User: The target is the ribonuclease VapC from Actinomycetes, and the binder is a nanobody, numbered sequentially along its chain.

Target: MIALDASVLIAVLRSADPHHDAALGVFERDDEFVAHTLTLAEVLTGAVRTGQDQELVDLFTRLGIQELGRLENEALRLARLRAETPLKLPDCCVLLAAESQLAALATFDARLAATAAGRGVSVIGG

Starting nanobody: DVQLVESGGGLVHPGGSLRLSCAASGRTLYLYALGWFRQAPGKDREFVAAIWWTSGSTYYADSVQGRFTISRDNDKNSVYLQMNSLKPEDTAVYYCAAIEFGMDLRDPDDYDYWGRGTQVTVSS

Predicted starting complex, target first:
């Protein structure tokens, strides 16, 4: 199972992104994908503004991305991650998704990658 | 990479019909919408219609709404433009093109991949 950061989702959608080929490689793995609700909301915001939100939701389903719903004690768990790491809350959501699901974490963000690795999470990134 | 090849252009009388085909290839085709643009001599490329591969959602220019129908066949990796009730002002080279999410479907400058074009001529 692979928990997805917004950087991976953005990169796969943009052929000009310097991480585009690496992002394609993440989705070519024989694995399952999860993303936190906030991570999906961040990526969907642009599609809503252009009227393409349903098309992007359908693409996520095609890619096998499952939305990770509310977790038990999620607010407190996120607050602890935010207080104990250098991460902002959006990245704390990605890290929580990976830790709670015992998943690898896919990201192109160096700070998120280093923080996850320091906490014993396997990191996939380009 | 996405590669696009148009076919089905020709000469037709006003009120007639034509069906254009766009054969598409590429491992990442599911990430794109395919659009049809047209260019008359001395004019800029004009948006005609677009369809998303995955959702099948369709979009049309006002000038062709109700006369043209865009469709896809995912098994054949093909997009079609059925053109009915053709008028002399529909005369143009028609191009198939591919665009990513989050871009303006109606703006030719936002499309990254283009076919070579196929001529449609509507004349008495």
């Amino acid at each position: 199972m692979i928990a997805l950061d917004a950087s991976v989702l953005i990169a796969v959608l943009r052929s000009a992104d310097p991480h585009h080929d690496a992002a394609l490689g993440v989705f070519e793995r024989d694995d399952e994908f999860v993303a936190h609700t906030l991570t999906l909301a961040e990526v969907l915001t642009g599609a809503v503004r252009t009227g393409q939100d349903q098309e992007l939701v359908d693409l996520f389903t095609r890619l096998g991305i499952q939305e990770l719903g509310r977790l038990e004690n999620e607010a407190l768990r996120l607050a602890r991650l935010r207080a104990e790491t250098p991460l902002k809350l959006p990245d704390c959501c990605v890290l929580l998704a990976a830790e709670s699901q015992l998943a690898a974490l896919a990201t192109f963000d160096a700070r998120l990658a280093a923080t996850a690795a320091g906490r014993g999470v396997s990191v996939i990134g380009g | 990479d996405v590669q696009l090849v148009e076919s089905g252009g020709g000469l037709v009388h006003p009120g007639g019909s034509l069906r254009l085909s766009c054969a598409a290839s590429g491992r990442t085709l599911y990430l794109y919408a395919l659009g049809w643009f047209r260019q008359a001599p001395g004019k800029d490329r004009e948006f005609v219609a677009a369809i998303w591969w995955t959702s099948g959602s369709t979009y049309y220019a006002d000038s062709v709404q109700g006369r043209f129908t865009i469709s896809r066949d995912n098994d054949k990796n093909s997009v079609y433009l059925q053109m009915n009730s053709l008028k002399p002002e529909d005369t143009a080279v028609y191009y198939c093109a591919a665009i990513e999410f989050g871009m303006d479907l109606r703006d030719p400058d936002d499309y990254d991949y283009w076919g070579r074009g196929t001529q449609v001529t509507v004349s008495s």

All structures and effects on binding here are a model's computed guesses, and none is a measurement.

If the nanobody acquires Leu31Phe + Glu100Asn + Phe101Val, which way does binding move?

Advisor: Sharply downward, most likely. At the start, Leu31 in CDR1 rests on target Leu59. In CDR3, Glu100 pairs with target Arg14 and hydrogen-bonds to Ser15, while Phe101 meets target Leu13, Glu55, Leu56 and Leu59. The mutant has no reliable modelled position, so losing the charge and the ring at 100 and 101 is only a plausible cause.

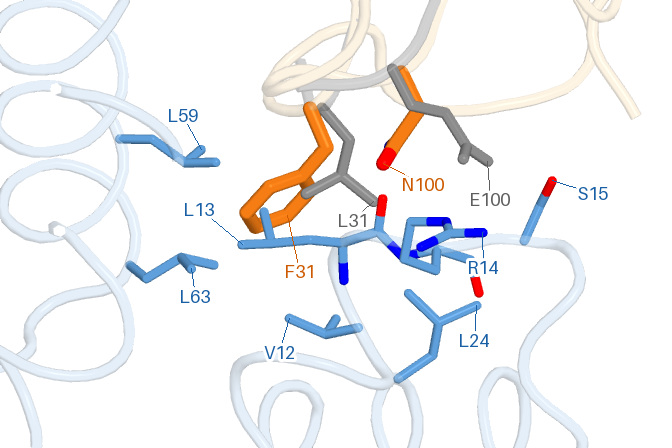
Glu100Asn and Leu31Phe are overlaid on the starting pose near target Arg14, Ser15 and Leu59, with old side chains gray, new ones orange and target residues blue. Only one of the repeated predictions is pictured each time, with dashes for its possible hydrogen bonds; the text follows the consensus of the predictions, so the two can differ.

User: Is Tyr32Asn + Ser57Gln a gain or a loss?

Advisor: Seemingly a heavy loss. Tyr32 in CDR1 only grazes target Ser15, and Ser57 in CDR2 hydrogen-bonds to target Glu55. Glutamine may be too long for that bond, but this mutant cannot be placed with confidence either.

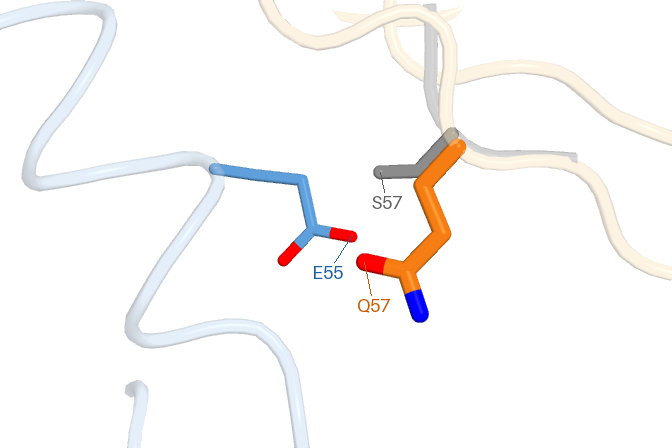
Ser57Gln is overlaid on the starting pose beside target Glu55.

User: Does Ser55Gln + Gly102Tyr retain less affinity than the starting design?

Advisor: Yes, far less is predicted. Ser55 in CDR2 lies against target Glu55 and Asp58, and the backbone of Gly102 in CDR3 bonds to target Gln52. Again no trustworthy pose emerges, leaving the cause open.

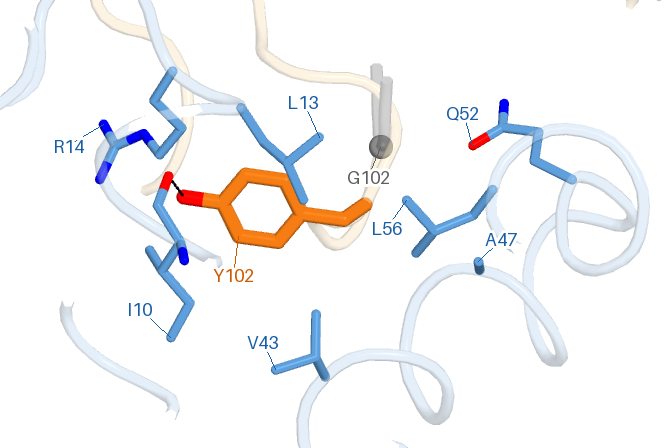
Gly102Tyr is shown with target Leu13, Val43, Ala47, Gln52 and Leu56.

User: Does Leu31Tyr + Gly102Phe + Met103Lys give better affinity?

Advisor: Yes, much better predicted affinity, making this the incumbent. Tyr31 extends beyond target Leu59 to Val12, Leu24 and Leu63. Phe102 settles against target Leu13, Gly46, Ala47 and Leu56, and both it and Lys103 preserve the backbone bonds to target Gln52.

Covering two hydrophobic patches probably explains the gain, though no single mutation can claim it. The earlier Tyr102 may have suffered from burying a hydroxyl there, or from the accompanying Ser55Gln.

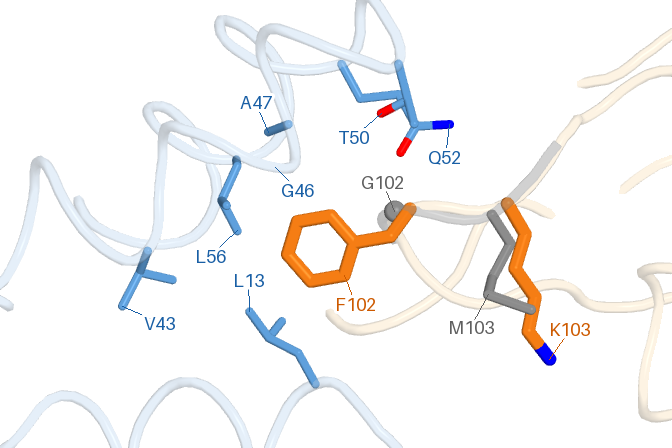
Gly102Phe and Met103Lys are shown with target Leu13, Gly46, Ala47, Gln52 and Leu56.

User: Is the incumbent a worse binder after Asp112Leu?

Advisor: No, it is predicted to bind better, and the mutation stays. Asp112 in CDR3 has no lasting contact, and leucine merely brushes target Ser15. So light a touch hardly explains the gain; removing the charge or altering the loop might.

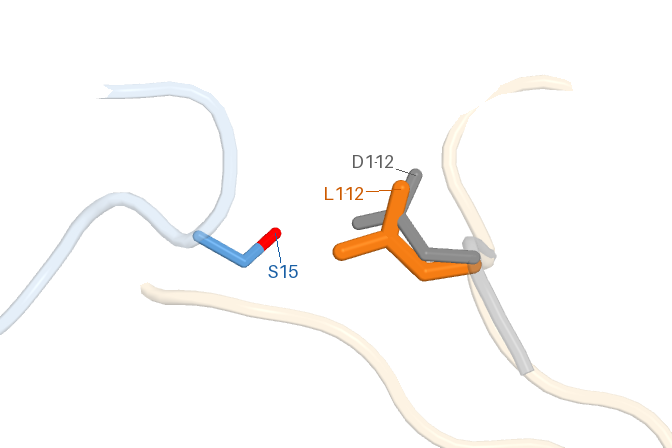
Asp112Leu is shown near target Ser15.

User: Any binding penalty from Thr54Gln + Ser55Arg + Glu100Thr?

Advisor: Yes, a predicted penalty. In CDR2, Gln54 adds a hydrogen bond to target Arg62, and Arg55 forms a salt bridge with target Asp58. Thr100, however, gives up glutamate's contact with target Arg14 and its bonds to the side chain and backbone of Ser15. Those losses may outweigh the additions.

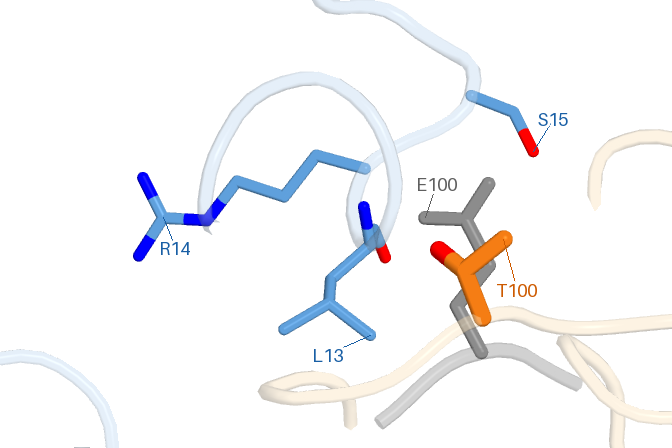
Glu100Thr is shown with target Leu13, Arg14 and Ser15.

User: Where would Tyr30Phe + Phe101Leu take binding?

Advisor: Far downward, most likely. In CDR1, Phe30 keeps target Leu59 and Arg62 but loses Leu63. Leu101 holds target Gln52 and Leu56 but lets go of Leu13, Glu55 and Leu59, suggesting that it takes a broad ring to span this surface.

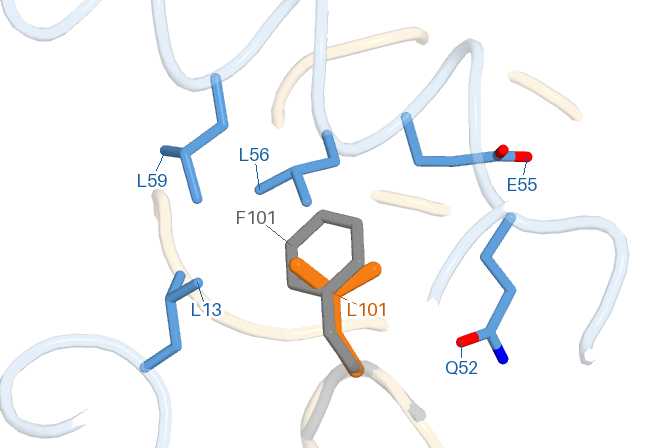
Phe101Leu is shown with target Leu13, Gln52, Glu55, Leu56 and Leu59.

User: Do you see Ser57Asp + Leu105Ala as a gain or a loss?

Advisor: Seemingly a large loss. Asp57 replaces serine's hydrogen bond to target Glu55 with a negative charge close to that acid. Ala105 in CDR3 gives up only a faint touch on target Gln52, so repulsion is the likelier cause.

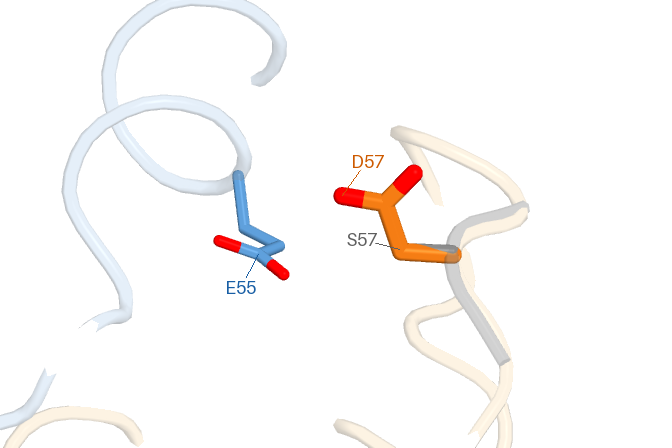
Ser57Asp is shown beside target Glu55.

User: Does Ser55Arg + Phe101Tyr + Tyr113Met retain less affinity than the incumbent?

Advisor: Yes, less is expected. Arg55 again pairs with target Asp58. Tyr101 keeps most of phenylalanine's contacts and bonds to the backbone of target Glu55, but loses Gln52. Met113 in CDR3 drops a slight contact with target Ser15, and binder Thr54 trades target Arg62 for Glu55 and Leu59. The cause is unclear, but new polar bonds evidently guarantee nothing.

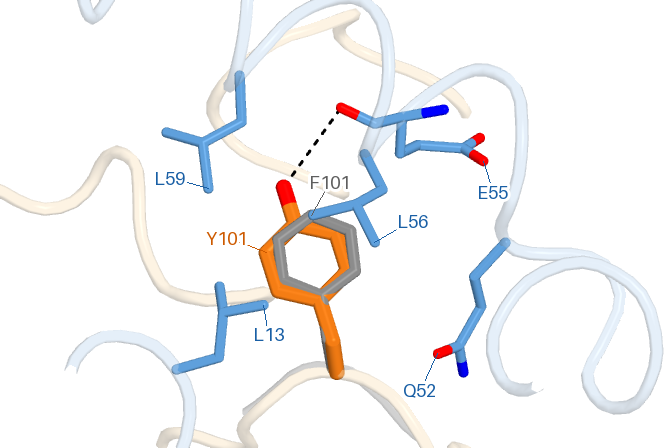
Phe101Tyr is shown with target Leu13, Gln52, Glu55, Leu56 and Leu59.

User: Does Arg27Lys + Tyr30Ile improve affinity?

Advisor: Yes, predicted affinity rises, and this becomes the incumbent. Arg27 in CDR1 touches target Leu24 and forms a salt bridge with Glu28, whereas lysine just skims His20. Ile30 keeps target Leu59 but sheds tyrosine's contacts with Arg62 and Leu63. The contacts do not account for the gain, though they suggest this salt bridge is dispensable.

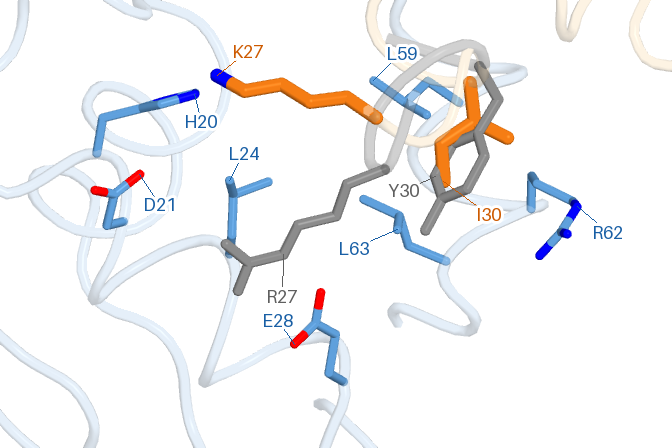
Tyr30Ile and Arg27Lys are shown with target His20, Leu24, Glu28, Leu59, Arg62 and Leu63.

User: Is it a worse binder after Tyr31Phe + Ser55Asp + Tyr59Gly?

Advisor: Yes, much worse in the prediction. Phe31 touches the same target residues as tyrosine, which points suspicion at CDR2. There, Asp55 puts a negative charge beside target Glu55 and Asp58, and Gly59 removes a hydrogen bond to Glu55.

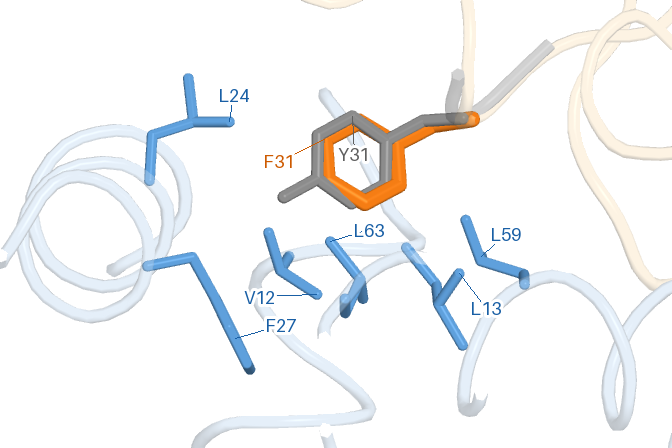
Tyr31Phe is shown with target Val12, Leu24, Leu59 and Leu63.

User: Any penalty from Trp52Ser?

Advisor: Yes, a large predicted penalty from this mutation alone. Trp52 in CDR2 lies across target Gln52 and Glu55, while serine reaches only Glu55. Binder Ser55 also loses target Asp58, and binder Ser57 no longer rests against Glu55, so the large ring probably both covers the target and positions its own loop.

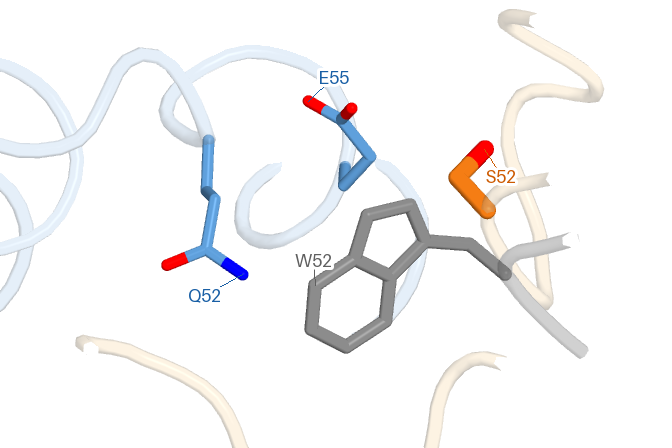
Trp52Ser is shown with target Gln52 and Glu55.

User: With Ile30Met + Glu100Leu + Leu112Ile, which way does binding go?

Advisor: Steeply downward, most likely. Met30 moves from target Leu59 to Leu63, and Ile112 leans more firmly on target Ser15. Leu100 abandons target Arg14 and Ser15, only grazing Val12, Leu13 and His20. Its side chain cannot replace glutamate's hydrogen bonds, a plausible source of the loss.

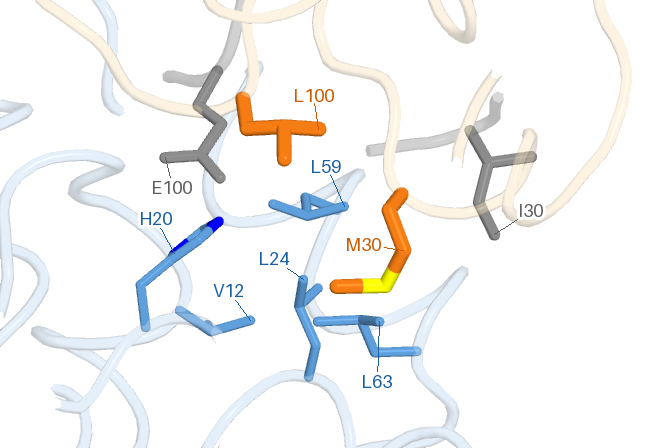
Glu100Leu and Ile30Met are shown near target Val12, His20, Leu59 and Leu63, with the old binder overlaid on the new pose.

User: Is Ile30Leu + Ser57Asn + Leu112Val a gain or a loss?

Advisor: Seemingly a loss. Leu30 swaps target Leu59 for Arg62, Asn57 still bonds to target Glu55 but fits less snugly, and Val112 leaves target Ser15. Binder Lys27 picks up a salt bridge with target Asp21, apparently too little to offset these small slips.

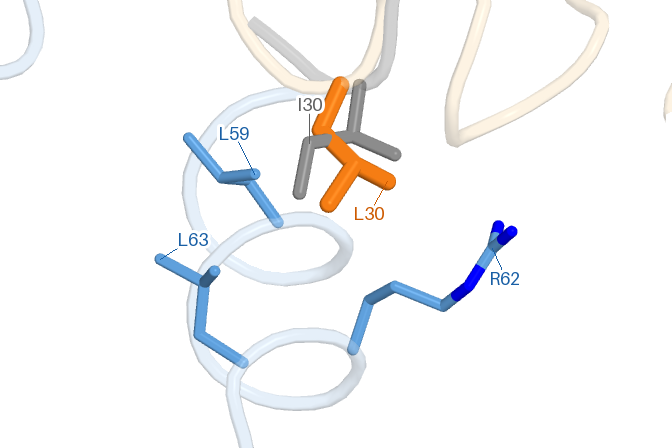
Ile30Leu is shown with target Leu59, Arg62 and Leu63.

User: Does Tyr59Thr retain less affinity than the incumbent?

Advisor: No, about the same is predicted, so the incumbent stands. Threonine loses tyrosine's hydrogen bond to target Glu55 and makes no lasting contact. That bond seems expendable, which strengthens the case against Asp55 in the mutant that also carried Gly59.

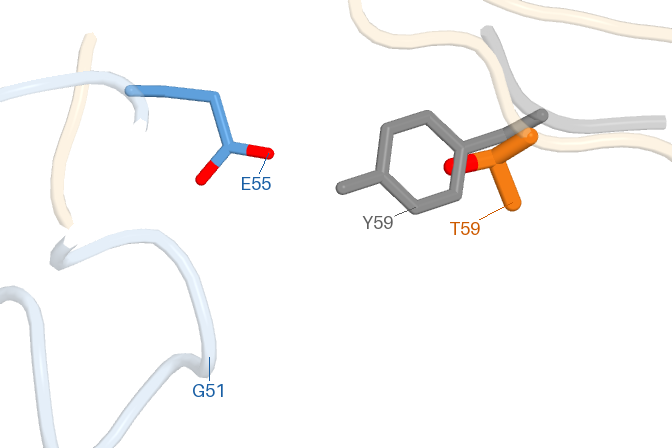
Tyr59Thr is shown with target Gly51 and Glu55.

User: Which design is best overall, and what does this target want?

Advisor: The best carries Arg27Lys + Tyr30Ile + Leu31Tyr + Gly102Phe + Met103Lys + Asp112Leu. It has a confidently modelled interface and is predicted to bind far better than the start.

Final nanobody: DVQLVESGGGLVHPGGSLRLSCAASGKTLIYYALGWFRQAPGKDREFVAAIWWTSGSTYYADSVQGRFTISRDNDKNSVYLQMNSLKPEDTAVYYCAAIEFFKDLRDPDDYLYWGRGTQVTVSS

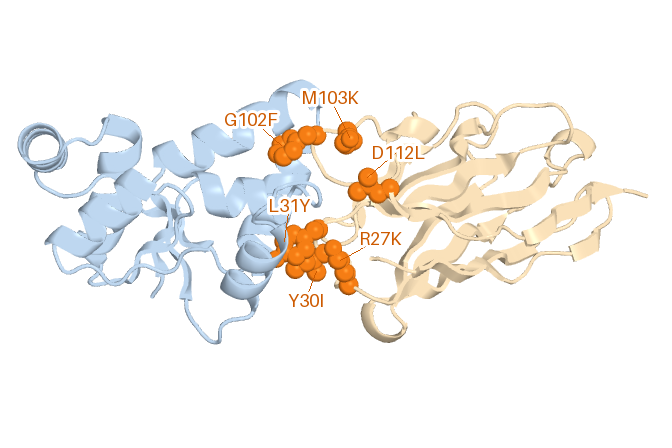
The final complex shows the target in pale blue, the binder in pale orange and the mutated side chains as orange spheres.

The predictions favor aromatic rings over the target's helices: binder Tyr31 against Val12, Leu24, Leu59 and Leu63, Phe101 across Leu13, Leu56 and Leu59, Phe102 against Leu13, Gly46, Ala47 and Leu56, and Trp52 over Gln52 and Glu55. Only Trp52 has the support of a single mutation.

Around that core, they favor binder Glu100 at target Arg14 and Ser15, backbone bonds from binder 102 and 103 to target Gln52, and small, neutral serines at binder 55 and 57. Binder Leu112 and the Lys27 and Ile30 pair help for unclear reasons, while binder position 59 tolerates threonine.

They argue against shrinking binder Trp52 or Phe101, replacing binder Glu100, or placing acids beside target Glu55 and Asp58. An added salt bridge is not enough by itself to predict a better binder.